The target was the bacterial selenium metabolism protein YedF.

Target sequence: MNNVVDARGLSCPLPVLKAKEAIEKGDEKIEVLVDNNTALENVTRLAKSKGFAVVHQKSVEGDWQIFISREKS

Starting nanobody, numbered sequentially along the chain: EVKLVESGGGLVQPGGSLRLSCAASGFTVSSNDVGWYRQTPGKQRDLVADIFSSGGIIYGDSVKGRFTISRDNTKNTVYLQMNSLKPEDTAVYYCAADLLTSIGKDYWGQGTQVTVSS

The predicted pose of the binder on its target:
């Protein structure tokens, strides 16, 4: 894992803020872990607004893995 | 020393297929994020596909449904299967890795040319 942001157990707005910090550091590939649909939606919206492609999948524990990659560089 | 070596490029007709290979040394492809990017002269480098060490896969919008990224951990190699090729896919294709042990440093291959003649 080169850049995993574990935001499970955090209440809003912390998951979005942690994802934003990684993007602002210049990370081009980020995995974010969240445990609720609201955080999933908000992190997805943030990343797309910054020019990143986003996909998500449910982990075996029922959490969300959010994969984020910069589209143009 | 970390190295990425692309191969499999060439000239192909529209509608054709190619498989690109990225042979990695100095790190394991299963433990790191590895992807394919492409660039035409005078333009920004575009994401083609990323495969995350945890198994997540992202494709660029223009290649979804036509290209497939995969890895073979026994050969330490990442592949890009390119189907239904279009002239717009003509570019130099680069393999790139973002390593846990070298945070902030991207490693790039020298690239392989793909040309789709109309």
């Amino acid at each position: 894992m080169n850049n995993v942001v574990d935001a499970r157990g955090l209440s809003c707005p912390l998951p979005v803020l942690k994802a934003k910090e990684a993007i602002e550091k210049g990370d081009e590939k980020i995995e974010v872990l969240v445990d609720n649909n609201t955080a999933l939606e908000n992190v997805t919206r943030l990343a797309k607004s910054k020019g990143f492609a986003v996909v998500h999948q449910k982990s075996v524990e029922g959490d969300w893995q959010i994969f984020i990659s910069r589209e143009k560089s | 020393e970390v190295k990425l070596v692309e191969s499999g490029g060439g000239l192909v007709q529209p509608g054709g297929s190619l498989r690109l290979s990225c042979a990695a040394s100095g790190f394991t492809v299963s433990s790191n994020d590895v992807g394919w990017y492409r660039q035409t002269p005078g333009k920004q480098r575009d994401l083609v596909a990323d495969i995350f060490s945890s198994g997540g896969i992202i494709y660029g919008d223009s290649v979804k449904g036509r290209f497939t990224i995969s890895r073979d951990n026994t050969k330490n190699t990442v592949y890009l299967q390119m189907n239904s090729l279009k002239p717009e896919d003509t570019a130099v294709y680069y393999c790139a890795a973002d390593l846990l042990t070298s945070i902030g440093k991207d490693y790039w291959g020298q690239g392989t040319q793909v040309t789709v003649s109309s």

All structures and binding effects described here were predicted by computer, not measured in a lab.

The first step changed D to I at position 33, in the binder's CDR1, where the aspartate only grazed the target's N2 and K29. With this substitution applied, predicted binding went up. The isoleucine settled against both residues, probably because a nonpolar side chain suited the hydrocarbon stem of the lysine. This variant became the reference, the best design so far and the base for further substitutions.

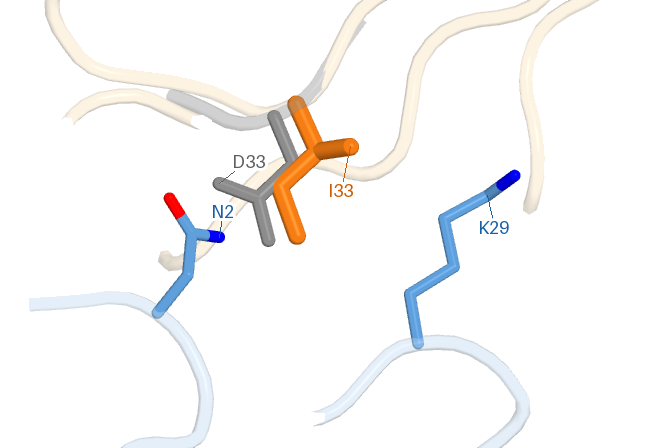
D to I at position 33 beside target N2 and K29, with the old side chain gray, the new one orange and target residues blue. Throughout, dashed lines are the polar contacts of just the one model drawn; only those that persist from model to model count as bonds in the text.

The next step paired F to G at position 52, in CDR2, with S to E at position 102, in CDR3. F52 had rested on the target's K29, I30 and F67, while S102 had no lasting partner. Once both were made, the modelled interaction was badly undermined. The binder docked differently, with G52 brushing target E41 and R45, and E102 lying against target K58 and forming a backbone hydrogen bond with it.

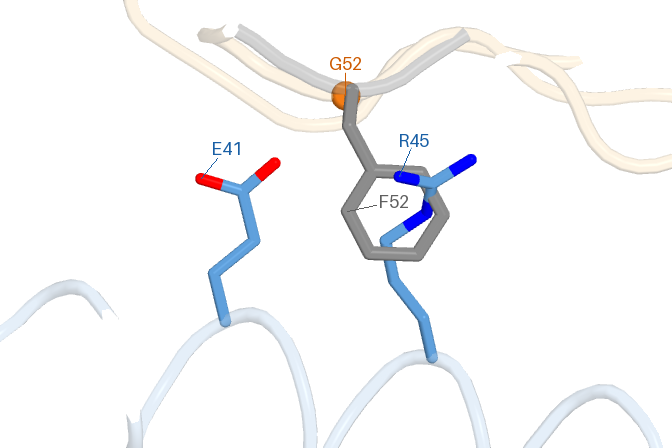
F to G at position 52 near target E41 and R45, with the old binder laid onto the new pose.

Then came F to G at position 52 alone, removing the ring that met target K29, I30 and F67. Versus the reference, it was predicted to bind far worse. The binder again moved, leaving G52 faintly touching target E41 and R45. Losing the phenylalanine was therefore enough to change the pose, suggesting that its ring anchored the binder on the target's strands.

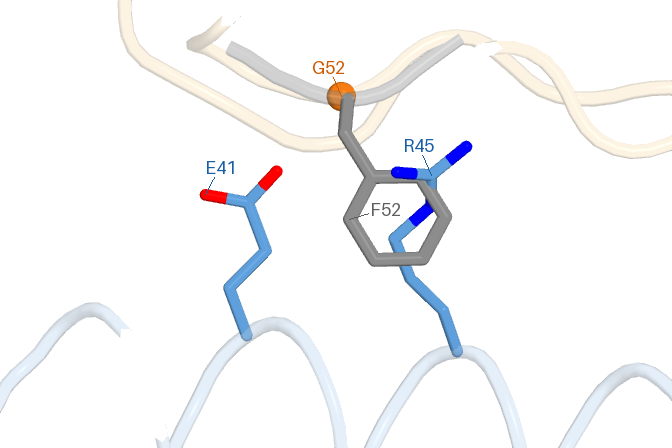
F to G at position 52, with target E41 and R45 and the old binder overlaid on the new pose.

Also in CDR2, D to Y at position 50 replaced an aspartate that lay against target K29, formed a salt bridge with it and hydrogen-bonded to target S69. With tyrosine there, computed binding fell steeply, and no reliable pose emerged. A bulky, neutral ring could not supply the charge pairing and may have crowded the lysine.

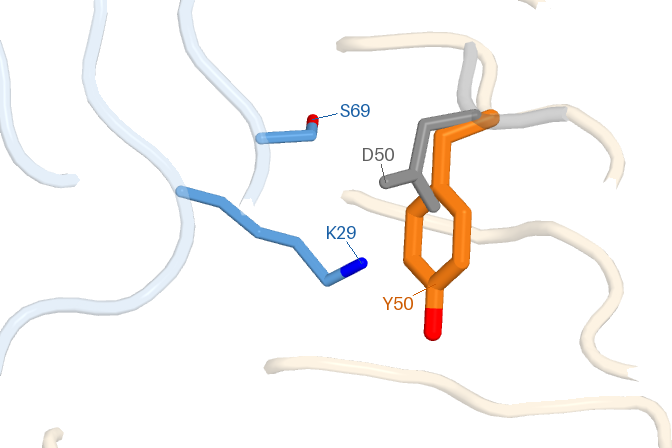
D to Y at position 50, laid onto the earlier pose beside target K29 and S69.

The substitution of I to D at position 58 altered a CDR2 side chain that spanned the target's A53, V55, F67, I68 and S69. Once it was made, the predicted interaction was severely weakened, and the binder could not be placed with confidence. Burying a carboxylate on this largely nonpolar patch was probably too costly.

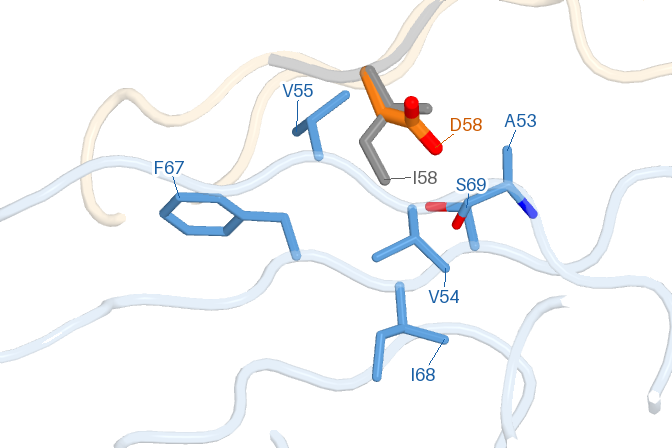
I to D at position 58, laid onto the earlier pose near target A53, V55, F67, I68 and S69.

In CDR3, D to T at position 98 replaced an aspartate that leaned on target K29. Versus the reference, the variant was predicted to bind better, and it became the new reference, carrying I33 and T98. The threonine only skimmed K29, and binder I58 lost contact with target A53, so the contacts did not explain the gain.

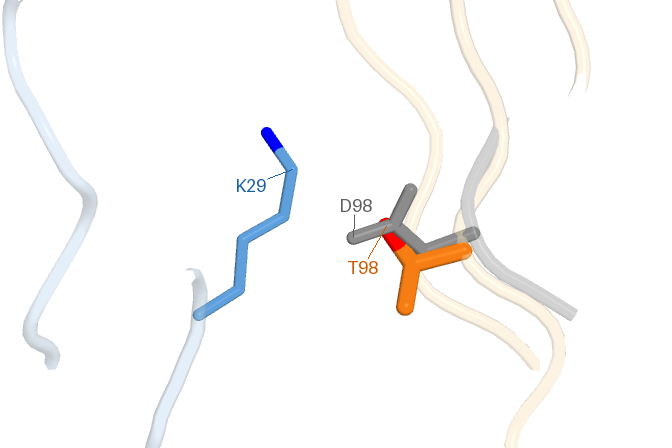
D to T at position 98 beside target K29.

The following step tried G to N at position 56, a CDR2 glycine in glancing contact with target F67. With asparagine in place, expected binding dropped sharply, and there was no dependable pose. The loop may have needed a backbone shape that glycine adopts more easily than other residues.

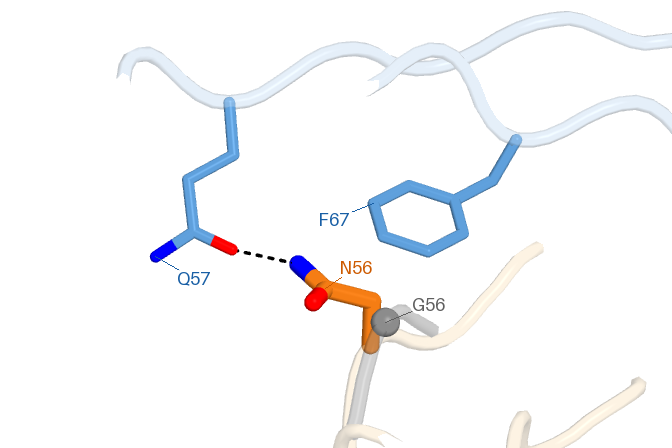
G to N at position 56 near target Q57 and F67.

G to M at position 56 put a flexible, nonpolar side chain at the same spot beside target F67. Once it was made, the modelled interaction was much weaker. The methionine did reach target V55, Q57 and F67, and binder S54, I58 and D106 gained contacts with target F67, A53 and E28, respectively. But binder F52 came away from target I30, and S54 lost its hydrogen bond to target E31. The added packing apparently came at the expense of the loop's fit.

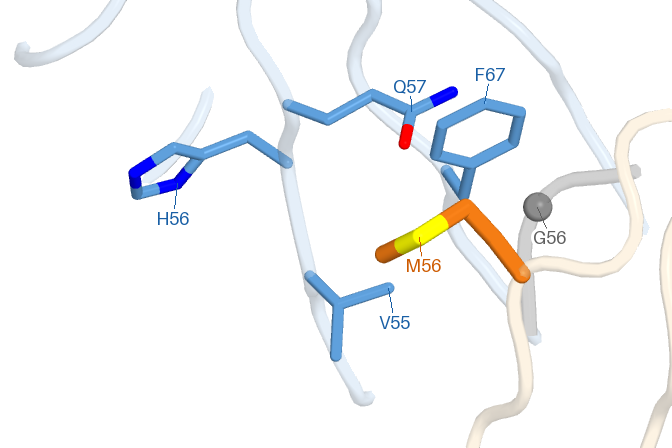
G to M at position 56 among target V55, H56, Q57 and F67.

Another step combined G to D at position 56 with L to H at position 100. The glycine had grazed target F67, and the CDR3 leucine had covered target M1 and N3. Against the reference, the pair was predicted to bind far worse. In a shifted pose, D56 met target F67 and H100 met target N2, while the same F52 contact and S54 hydrogen bond disappeared. That echo cast suspicion on position 56, though neither substitution was tested alone.

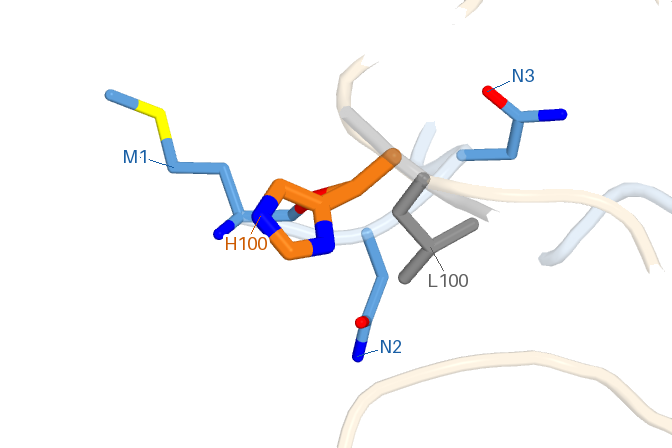
L to H at position 100 beside target M1, N2 and N3.

Next, F to Y at position 52 accompanied I to L at position 58. In the reference, F52 touched target K29, I30, E31 and F67, and I58 touched target V55, F67, I68 and S69. With both applied, predicted binding went far down, leaving no trustworthy pose. The changes were chemically modest, which suggested that at least one site demanded a close fit.

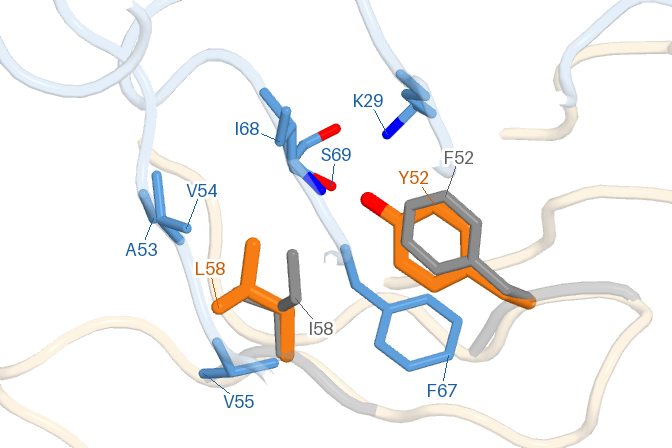
F to Y at position 52 and I to L at position 58, laid onto the earlier pose near target K29, V55, F67, I68 and S69.

S to H at position 54 exchanged the CDR2 serine that hydrogen-bonded to target E31. Once it was made, the computed interaction was greatly undermined. Histidine kept a hydrogen bond to E31 and binder I58 regained target A53, but binder F52 lost target I30. The larger side chain may have nudged the neighboring phenylalanine out of its seat.

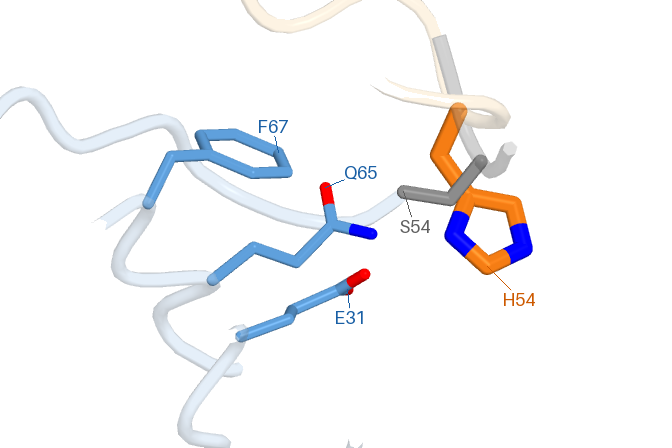
S to H at position 54 near target E31, Q65 and F67.

F to V at position 52 put a small, branched side chain where the ring had met target K29, I30, E31 and F67. Compared with the reference, it was expected to bind much worse, and its placement was uncertain. Nonpolar character alone seemed insufficient without the reach and flat face of phenylalanine.

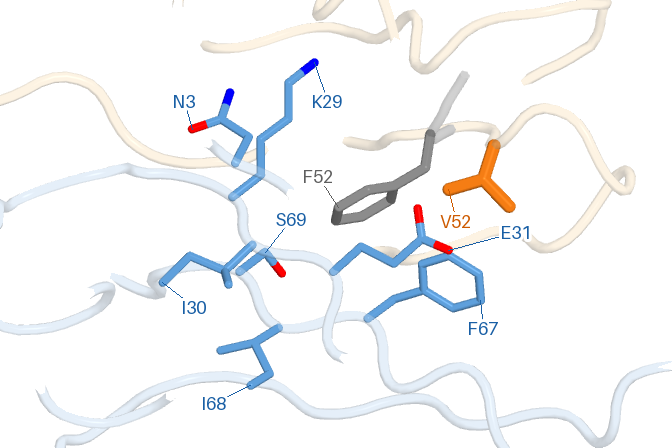
F to V at position 52, with target residues including K29, I30, E31 and F67.

F to Y at position 52 was then tried by itself, adding a hydroxyl to the ring among those same four target residues. With that addition, modelled binding plunged, and no convincing pose was found. The hydroxyl probably lacked room or a hydrogen-bonding partner. This substitution could account for the earlier paired loss, leaving the effect of leucine at position 58 unknown.

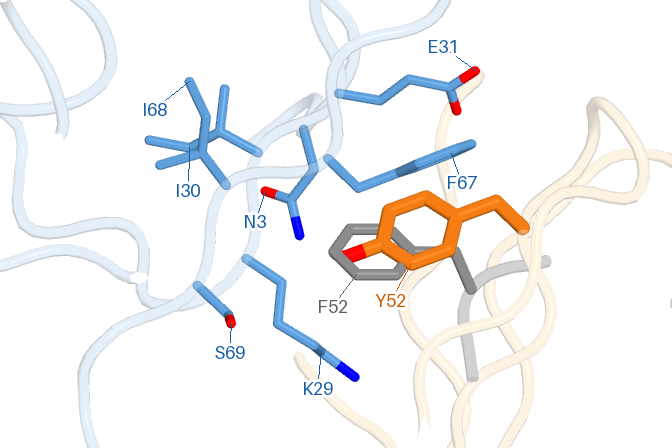
F to Y at position 52, with target residues including K29, I30, E31 and F67.

I to S at position 33 came together with S to D at position 54. The isoleucine had lain against target N3 and K29, and the serine had bonded to target E31. Once both were made, the predicted interaction was far weaker, with no reliable docking. Lost nonpolar packing and repulsion between D54 and the target's E31 were both plausible causes.

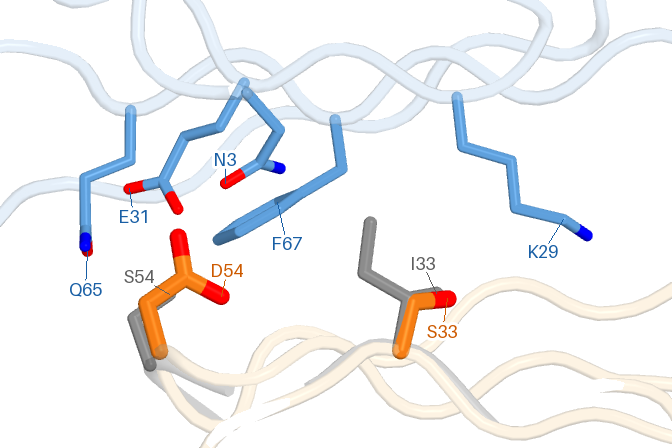
I to S at position 33 and S to D at position 54, laid onto the earlier pose near target N3, K29 and E31.

G to W at position 56 placed the largest side chain where glycine had just brushed target F67. Versus the reference, it was predicted to bind far worse, and the pose was unresolved. Polar, charged and nonpolar replacements had now all accompanied large losses here, pointing to a need for glycine's small size or backbone freedom.

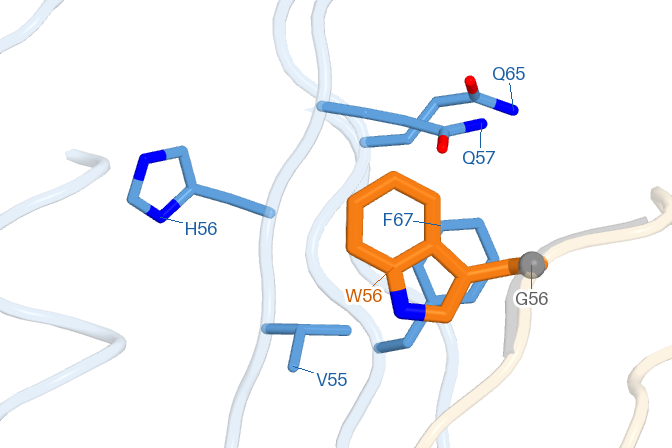
G to W at position 56, laid onto the earlier pose near target V55, H56, Q57, Q65 and F67.

I to L at position 33 was paired with L to Y at position 100. The old residues had contacted target N3 and K29, and target M1 and N3, respectively. With the pair applied, computed binding went down heavily. L33 kept only K29 and Y100 only N3. In the binder's framework, Y37 lost its packing against target S73, as did Q44 and D46 against target K72. The new shapes may have loosened the hold on the target's C-terminal tail.

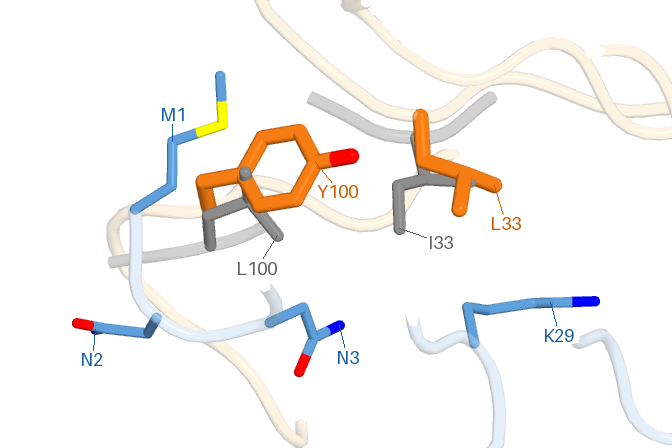
I to L at position 33 and L to Y at position 100 beside target M1, N2, N3 and K29.

I to V at position 33 was paired with L to S at position 100, again replacing the residues that together covered target M1, N3 and K29. Once both were made, the predicted interaction was strengthened, and both were kept. V33 stayed against K29, S100 only grazed target M1 and N2, and binder I103 newly met target N3 and D27. Binder D61 also no longer sat near the like charge of target E71. Smaller side chains may have let CDR3 settle more favorably, though neither substitution could take the credit alone.

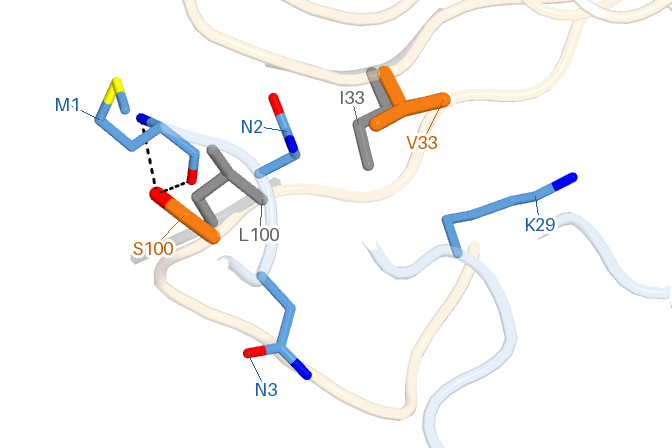
I to V at position 33 and L to S at position 100 beside target M1, N2, N3 and K29.

That variant, carrying V33, T98 and S100, was the best overall. Its interface was confidently modelled, and it was predicted to bind far better than the starting nanobody.

Its sequence: EVKLVESGGGLVQPGGSLRLSCAASGFTVSSNVVGWYRQTPGKQRDLVADIFSSGGIIYGDSVKGRFTISRDNTKNTVYLQMNSLKPEDTAVYYCAATLSTSIGKDYWGQGTQVTVSS

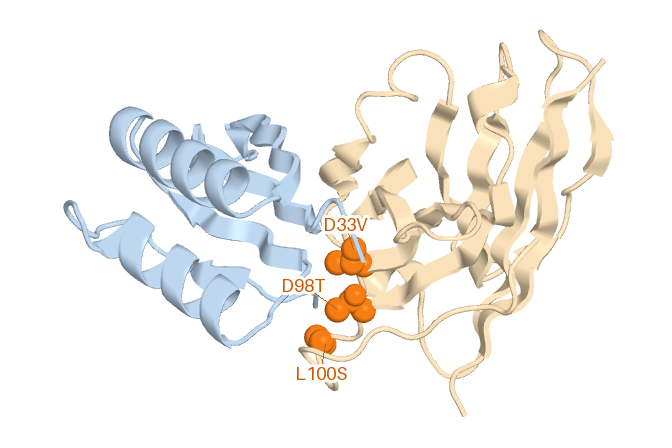
The whole final complex, with the target pale blue, the binder pale orange and side chains that differ from the start as orange spheres.

The predictions favored a binder that surrounded the target's K29, with D50 supplying a salt bridge, Y37 a hydrogen bond, and V33, F52 and T98 close packing. Along the target's strands, they favored a precise CDR2: an acid at position 50, phenylalanine at 52, a small hydrogen-bonding serine at 54 facing target E31, glycine at 56 and nonpolar isoleucine at 58. The framework, never varied, held the target's tail through backbone hydrogen bonds from binder R45 and L47 to target S73 and E71, and a salt bridge from binder D46 to target K72.

Near the target's K29 and N-terminus, the predictions preferred a branched, nonpolar valine or isoleucine at binder position 33, threonine over aspartate at 98 and, alongside V33, a small serine at 100. They disfavored altering the ring at 52, adding bulk at 50, 54 or 56, and putting an acid on the nonpolar patch beneath 58. Large rings at 100 also looked best avoided, although they were only tried alongside other substitutions.